# Reading side-chain swaps in a minibinder for a DUF3806 protein

The surface this binder covers runs from a group of strands with exposed aromatic side chains onto neighbouring helices, with charged residues around its rim. It belongs to a DUF3806 domain-containing protein from Bacteroidota, and the 63-residue minibinder meets it with strands, loops and two helices.

Target sequence: MGFFNRKKKQEEEEQPKKSTPEQKETLDEFAQQMSDAAEACADHFKGRYGVLDFSERSLQIVDTILEDASDFYPEMEEAQQQWIVSSVGSYIFEVARRNFGGKYFWFDQRAQPILVTGQPRFEISIVVFDKVAGRLTNGKEDNIPYFFEGYAERVRKAKDGDRATIV

Starting binder: MSSTSTKKISRGGATYSEEDIEIEDEDKANTKLQKFIEKRKKIDEEIEKQKNKNNRIEYFLYP

Backbone model:
Amino acid sequence: MGFFNRKKKQEEEEQPKKSTPEQKETLDEFAQQMSDAAEACADHFKGRYGVLDFSERSLQIVDTILEDASDFYPEMEEAQQQWIVSSVGSYIFEVARRNFGGKYFWFDQRAQPILVTGQPRFEISIVVFDKVAGRLTNGKEDNIPYFFEGYAERVRKAKDGDRATIV
Amino acid sequence: MSSTSTKKISRGGATYSEEDIEIEDEDKANTKLQKFIEKRKKIDEEIEKQKNKNNRIEYFLYP
Repeated sequence: MGFFNRKKKQEEEEQPKKSTPEQKETLDEFAQQMSDAAEACADHFKGRYGVLDFSERSLQIVDTILEDASDFYPEMEEAQQQWIVSSVGSYIFEVARRNFGGKYFWFDQRAQPILVTGQPRFEISIVVFDKVAGRLTNGKEDNIPYFFEGYAERVRKAKDGDRATIV
Repeated sequence: MSSTSTKKISRGGATYSEEDIEIEDEDKANTKLQKFIEKRKKIDEEIEKQKNKNNRIEYFLYP
């Protein structure tokens, strides 16, 4: 076990760069919004599909949720489609961020958030919302646990200077 | 050219890709992330209205 409290060691890894106050406040605010949405998602589905405890293993439960929803996703109204993608996607993002760290950025090519893990040593990133939508429309080829395993393995084996985006 | 660093990885029927992309700077990301938050808030408000209308799909989404 490390010393005292694991949280204090996490601060040493994330040396804040001097940045404008608005930039820092917005990134912290977005991460908080993602965390809140992910907690709401976990609360929403607990008791029906199992416990969404932000572990990597819980992504098997997420895959089951999306498999069930895929039966009626094409019939949902646009706001309902967006809600399930946003809610479940936020949970998957927070599984990544809580287990591996990182900061949220914007991915222009797909016009959605991206989580970038490892800065400044490396940049292993994950793009989640499109994958969730793909799981709902393409089915099992967009299996969430396998996709996430790709990201997690890349982070665990990352070397200085590595850069890869898992999509 | 067209050879972006895209690598497709598959096992069984499941697949994902690796891409080599450049991450946008923090200032530009901040602006776009704020717009995303505003969009999510509108979606949440719309879903709350539907919850009050006894939508059948709501029973799946709201146990």

Nothing here is measured in an assay: the structures and all effects on binding are computed predictions. Each round makes one or more swaps in the parent, the best binder so far.

## Round 1: D20Q + L33Y + R40T

Q: Is the D20Q + L33Y + R40T variant predicted to gain or lose affinity?

A: It loses heavily in the prediction, so the parent stays. In the parent, Asp20 pairs with target Arg163, Leu33 sits among target aromatics, and Arg40 hydrogen-bonds to target Gln33, Ser86 and Ser90. The variant cannot be placed reliably, and no single swap can be blamed.

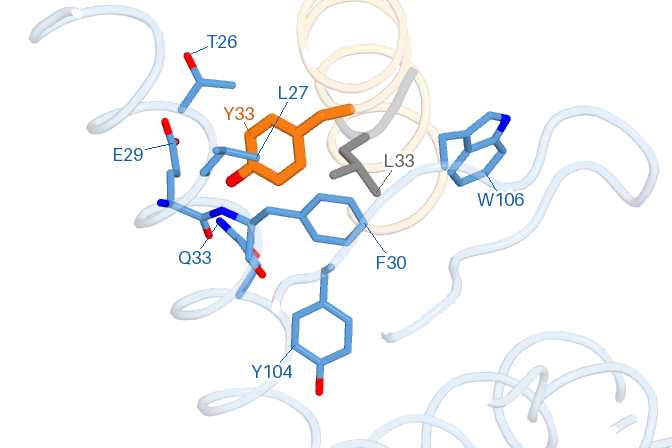
L33Y near target Phe30, Tyr104 and Trp106, with the old side chain gray, the new one orange and target residues blue. The close-ups each come from a single predicted structure, whose polar contacts are dashed; the text counts only contacts that most of the models share.

## Round 2: R11E + E22V

Q: Does R11E + E22V do anything to predicted binding?

A: Yes, it weakens it greatly, leaving no dependable bound structure. Binder Arg11 forms a salt bridge with target Glu149, so reversing its charge may bring repulsion. Binder Glu22 only grazes target Arg163, but its swap could also contribute.

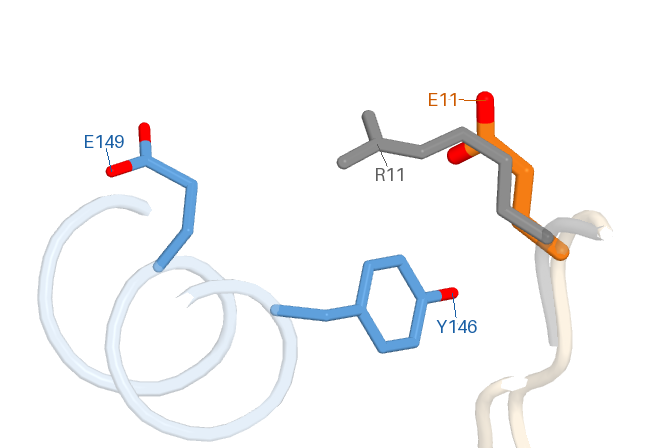
R11E beside target Tyr146 and Glu149.

## Round 3: R11K + I23V + I47V

Q: With R11K + I23V + I47V, does the modelled binder become less sticky?

A: No, it is about equally sticky, and the parent stays. Binder Lys11 keeps target Tyr146 but loses the bridge to Glu149. Binder Val23 adds target Ile114, and binder Val47 keeps the same partners. These conservative swaps could hide small opposing effects.

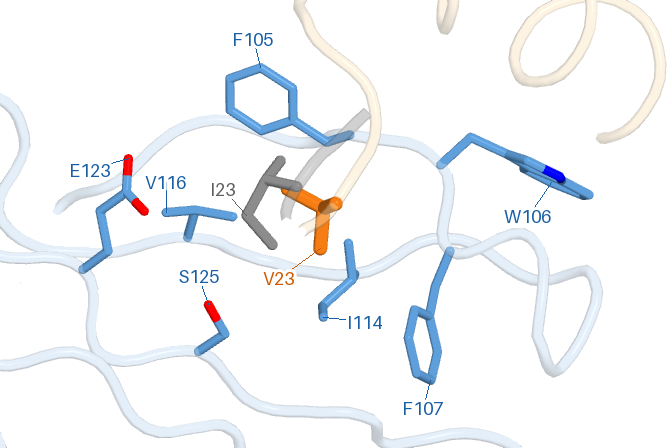
I23V near target Phe105, Ile114 and Val116.

## Round 4: Y16H + E24K + L33F

Q: Does Y16H + E24K + L33F give better predicted affinity than the parent has?

A: No, far poorer, with no trustworthy placement. Reversing binder Glu24 might relieve repulsion from target Asp108. However, histidine offers less nonpolar surface than binder Tyr16, and phenylalanine may crowd the site of binder Leu33. Their effects cannot be separated.

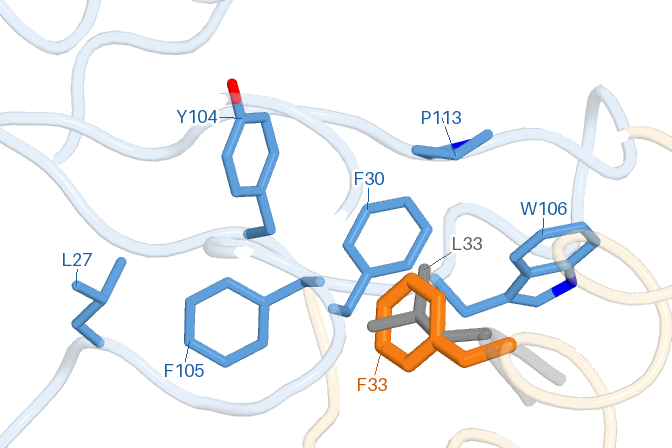
L33F among target Phe30, Tyr104, Phe105 and Pro113.

## Round 5: I9Y + F36H

Q: Is I9Y + F36H predicted to be affinity-enhancing, affinity-reducing or affinity-neutral?

A: Affinity-reducing. Binder position 9 only brushes target Tyr146 either way. Binder His36 still meets target Phe30, Trp106, Pro113 and Phe129, but its polar ring probably suits this greasy pocket less well. Binder Arg40 and Phe60 also lose hydrogen bonding.

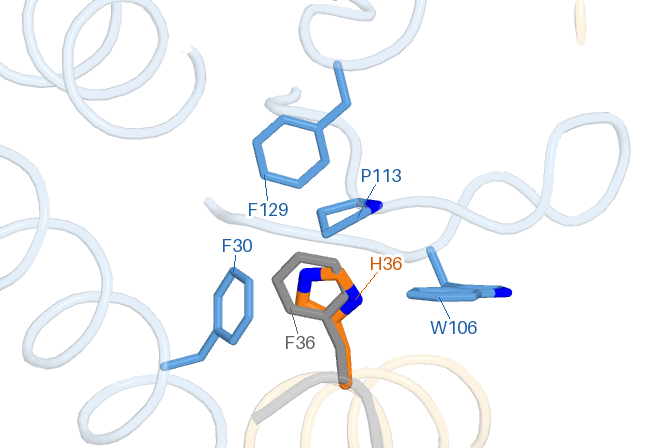
F36H among target Phe30, Trp106, Pro113 and Phe129.

## Round 6: L33Y

Q: Does L33Y alone gain or lose computed affinity?

A: It loses a great deal, and no convincing complex emerges. Binder Leu33, on the first helix, nestles against target Phe30, Tyr104, Phe105 and Pro113, where a bulky ring with a hydroxyl probably cannot fit. This swap could by itself account for round 1.

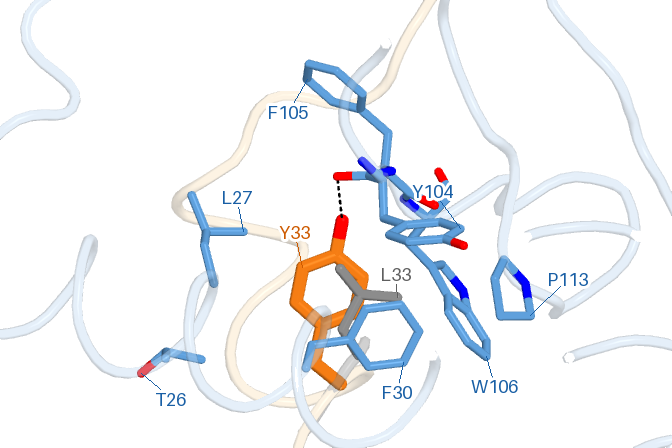
L33Y beside target Phe30, Tyr104, Phe105 and Pro113.

## Round 7: K32Q

Q: Does K32Q change modelled binding at all?

A: Not really; it is neutral and is not kept. Binder Gln32 still rests on target Trp106 but gives up lysine's salt bridge to target Asp108. That bridge seems to add little, as is common when water competes for the charges.

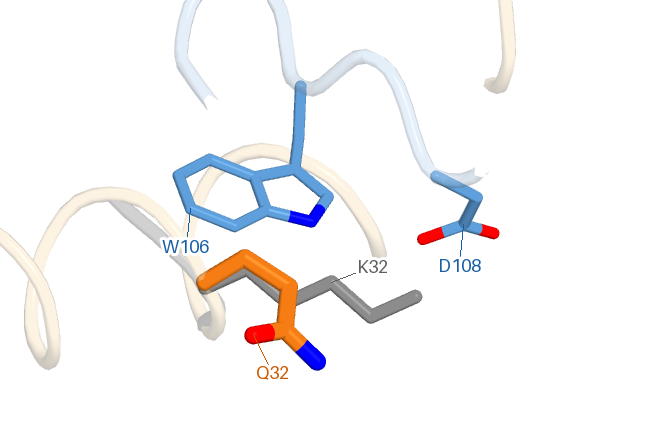
K32Q with target Trp106 and Asp108.

## Round 8: E18Q

Q: Is E18Q expected to make the binder less sticky?

A: Yes, less sticky. Glu18, on the binder's second strand, forms a salt bridge with target Arg154, whereas glutamine offers a neutral hydrogen bond. Both touch target Ile166 and are similar in shape, so the charge probably matters.

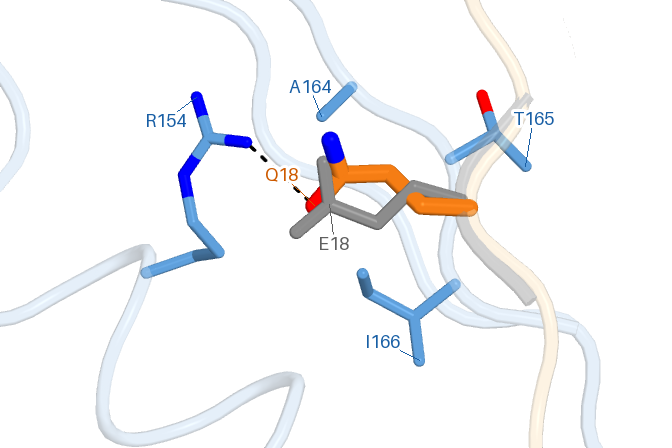
E18Q beside target Arg154, Ala164 and Ile166.

## Round 9: F36M

Q: Does F36M improve on the parent's predicted affinity?

A: No, affinity is poorer. Binder Met36 keeps target Phe30, Trp106 and Pro113 but no longer reaches Phe129. Being hydrophobic is apparently not enough: a flat, rigid ring may fill this pocket better than a flexible chain.

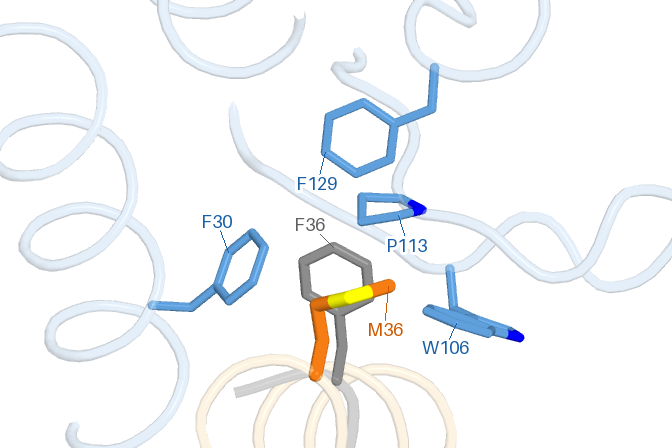
F36M among target Phe30, Trp106, Pro113 and Phe129.

## Round 10: A29S

Q: Does the prediction class A29S as affinity-enhancing, reducing or neutral?

A: Affinity-enhancing, and it becomes the parent. Ser29, early in the binder's first helix, keeps alanine's contact with target Phe105 and adds a hydrogen bond to the backbone of target Trp106. The hydroxyl likely helps by satisfying a polar group with little added bulk.

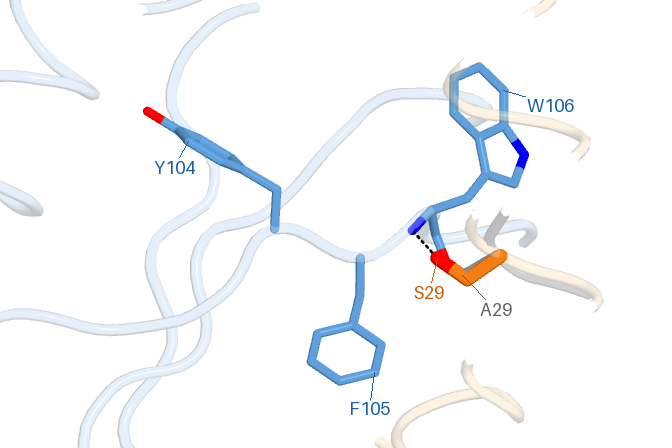
A29S next to target Tyr104, Phe105 and Trp106.

## Round 11: I23M

Q: Is the I23M variant expected to gain or lose affinity?

A: It loses sharply. This binder loop position still touches target Phe105 and Val116, but binder Asp20 loses target Arg163 and binder Ser29 slips off target Phe105. A branched side chain may brace the loop, which would fit valine's tolerance in round 3.

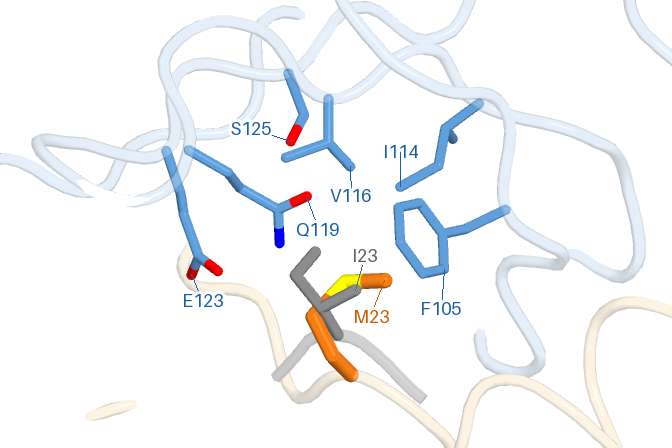
I23M near target Phe105, Ile114 and Val116.

## Round 12: S10Y

Q: Does S10Y have any effect on computed binding?

A: Yes, it weakens it. Binder Ser10 hardly reaches target Tyr146, and tyrosine finds no lasting partner. The harm may be indirect, since binder Tyr16 leaves target Tyr146 and binder Ile21 loses its backbone hydrogen bond to target Arg163.

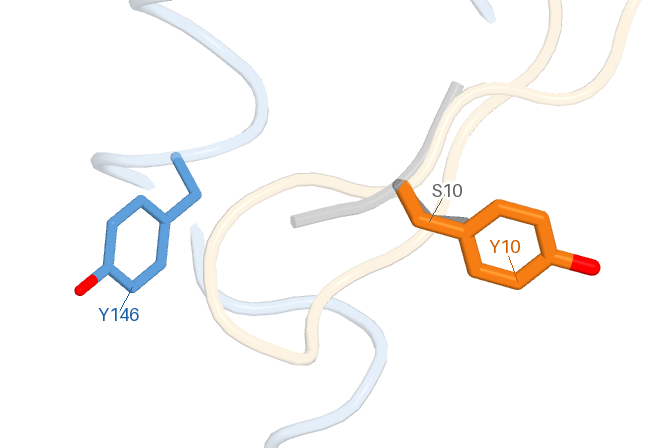
S10Y with target Tyr146.

## Round 13: Y16V + D27V

Q: With Y16V + D27V, is the binder predicted to be less sticky?

A: Yes, far less, and its position becomes uncertain. Binder Tyr16 spans target Tyr146, Phe147, Gly150 and Ile166, probably too much ground for valine. Binder Asp27 has no stable target contact, making Y16V the likelier, though unproven, cause.

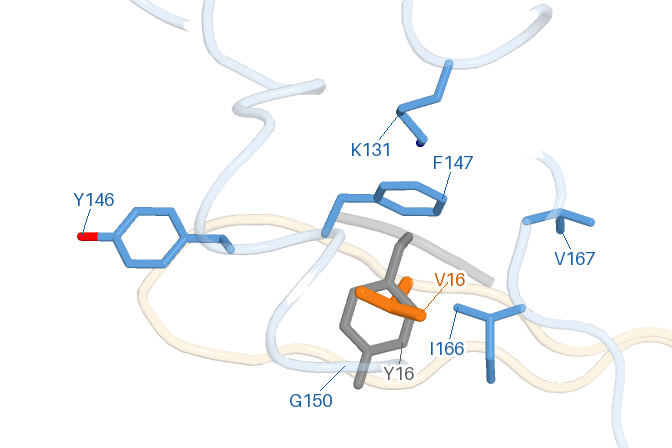
Y16V near target Tyr146, Phe147, Gly150 and Ile166.

## Round 14: F36H

Q: Does F36H alone give better modelled affinity than the parent has?

A: No, poorer. Binder His36 retains target Phe30, Trp106 and Pro113 but this time loses Phe129. Round 5 also falls short with that contact intact, so polarity in a nonpolar pocket is a plausible shared cause.

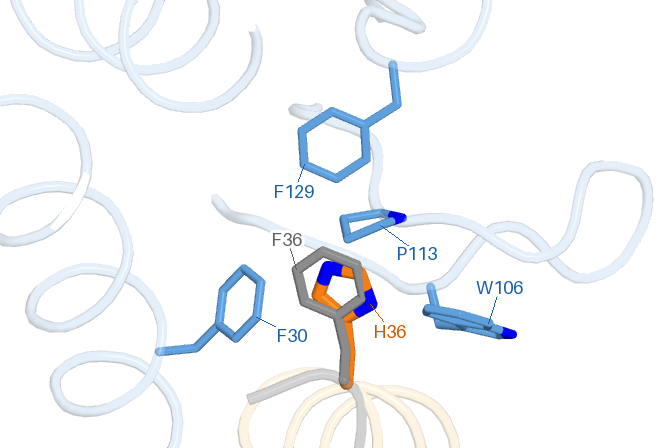
F36H beside target Phe30, Trp106, Pro113 and Phe129.

## Round 15: Y16E + E19M + L61Q

Q: Is Y16E + E19M + L61Q computed to enhance, reduce or preserve affinity?

A: It reduces it. Binder Glu16 leaves target Tyr146 and Phe147 to pair with Arg154, while binder Met19 loses the backbone bond to target Thr165 and the bridge to Arg110. The strand appears to slide. Binder Gln61 also lets go of target Gln80 and Trp83, so the cause remains unassigned.

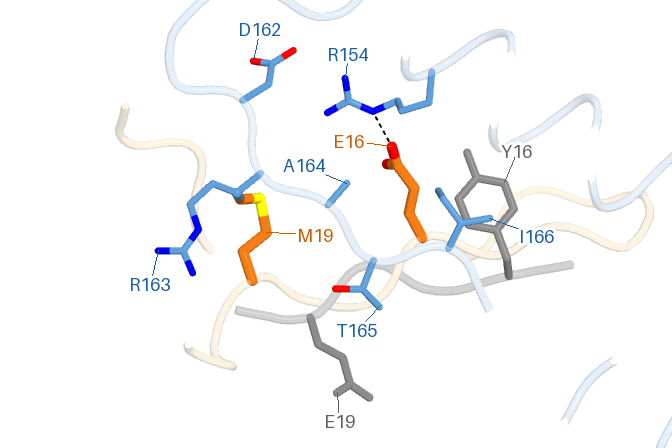
Y16E + E19M near target Arg154, Arg163 and Ile166, with the old binder laid onto the new pose.

## Round 16: I47V

Q: Does I47V alone gain or lose predicted affinity?

A: It gains, and joins A29S in the parent. Binder Val47 meets target Ala79, Gln80 and Trp83 just as isoleucine does, while binder Gln50 trades its hydrogen bond with target Glu77 for packing. These contacts do not explain the gain. In round 3, the accompanying swaps may mask it.

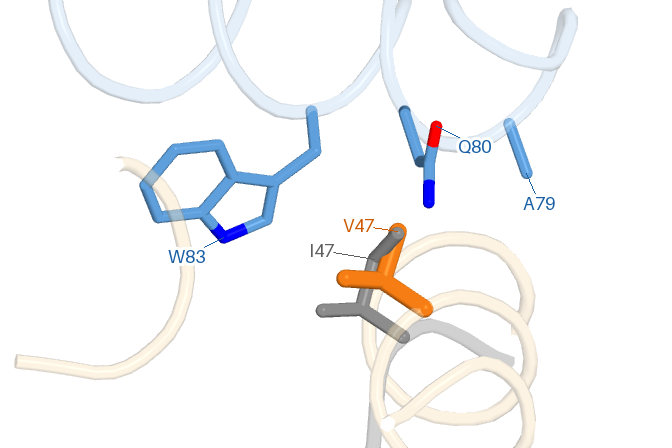
I47V against target Ala79, Gln80 and Trp83.

## Round 17: S29A

Q: Does S29A do anything to modelled binding?

A: Yes, it weakens it, so serine stays. Binder Ala29 still touches target Phe105 but loses the hydrogen bond to the backbone of target Trp106. This mirrors round 10 and supports a role for the hydroxyl.

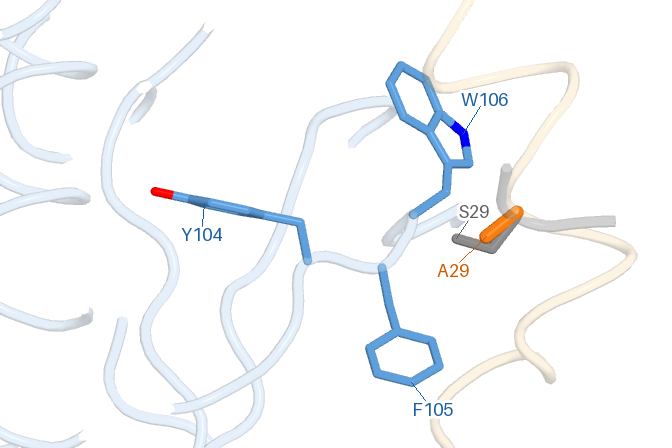
S29A next to target Tyr104, Phe105 and Trp106.

## Round 18: A14Y + E19I

Q: Is A14Y + E19I expected to leave the binder less sticky?

A: No, stickier, and both swaps carry forward. Binder Tyr14 reaches beyond target Tyr146 to Lys140 and Asn143. Binder Ile19 sacrifices the bridge to target Arg110 but keeps its backbone bond to Thr165 and lies against Thr165 and Val167. Either wider packing or isoleucine's preference for strands could be responsible.

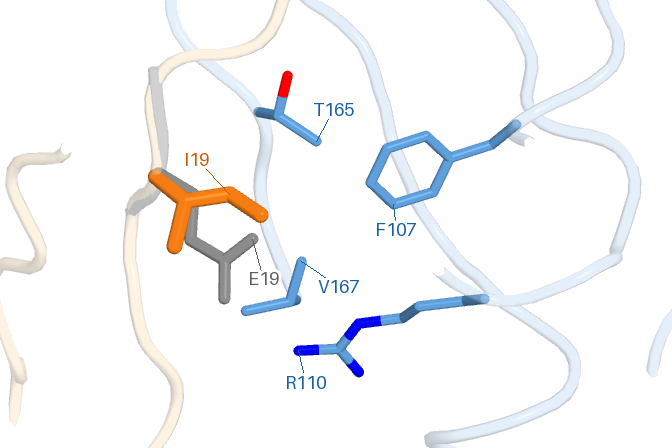
E19I near target Arg110, Thr165 and Val167.

## Round 19: Y14L + L61I + Y62H

Q: Does Y14L + L61I + Y62H give better predicted affinity than the parent has?

A: Yes, better, and all are kept. Binder Leu14 holds target Asn143 and Tyr146 but releases Lys140. Binder Ile61 adds target Met76 to Gln80 and Trp83, while binder His62 drops a faint contact with target His44. Binder Asn52 and Asn54 gain hydrogen bonds to target Gln80 and Glu75, respectively. This end may seat better, though no swap is isolated.

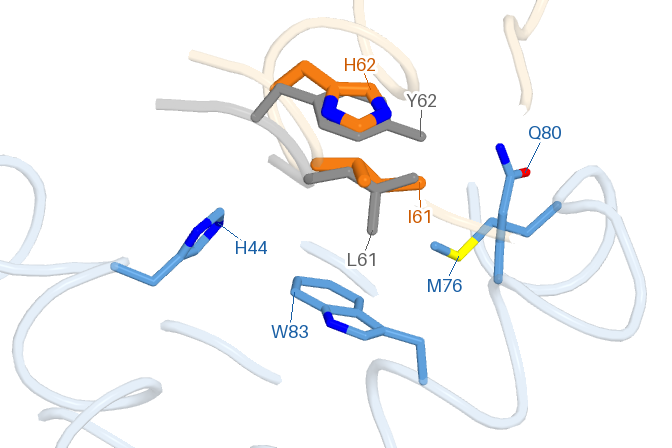
L61I + Y62H with target His44, Met76, Gln80 and Trp83.

## The resulting design

The best design comes from round 19 and carries A14L + E19I + A29S + I47V + L61I + Y62H. Its predicted binding is far better than the starting binder's.

Final binder: MSSTSTKKISRGGLTYSEIDIEIEDEDKSNTKLQKFIEKRKKIDEEVEKQKNKNNRIEYFIHP

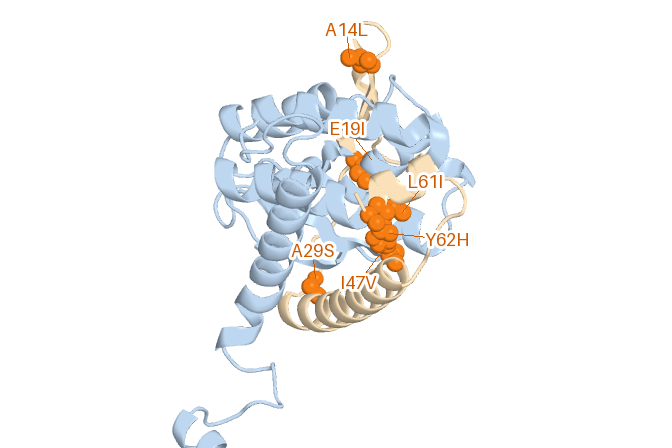
The final complex, with the target pale blue, the binder pale orange and side chains that differ from the start as orange spheres.

## What this target wants

The predictions favor closely fitted nonpolar anchors: binder Leu33 and Phe36 in the target's aromatic patch around Phe30 and Trp106, and a branched residue at binder position 23 against target Phe105 and Val116. Nearby, they reward binder Ser29, whose small hydroxyl reaches the target backbone.

Along the binder's second strand, they favor backbone pairing with target Thr165 and Val167 and a negative charge at position 18 facing target Arg154. Binder Tyr16 also looks important, though it is never swapped alone. Valine suits binder position 47 beside target Trp83, while binder Leu14, Ile19 and Ile61 have support only in combinations.

The predictions argue against tyrosine at binder positions 10 and 33, methionine at 23 and 36, histidine at 36 and, less certainly, a negative charge at 11. Salt bridges need individual judgment: the one to target Arg154 appears worth keeping, while those to target Asp108 and Arg110 seem dispensable.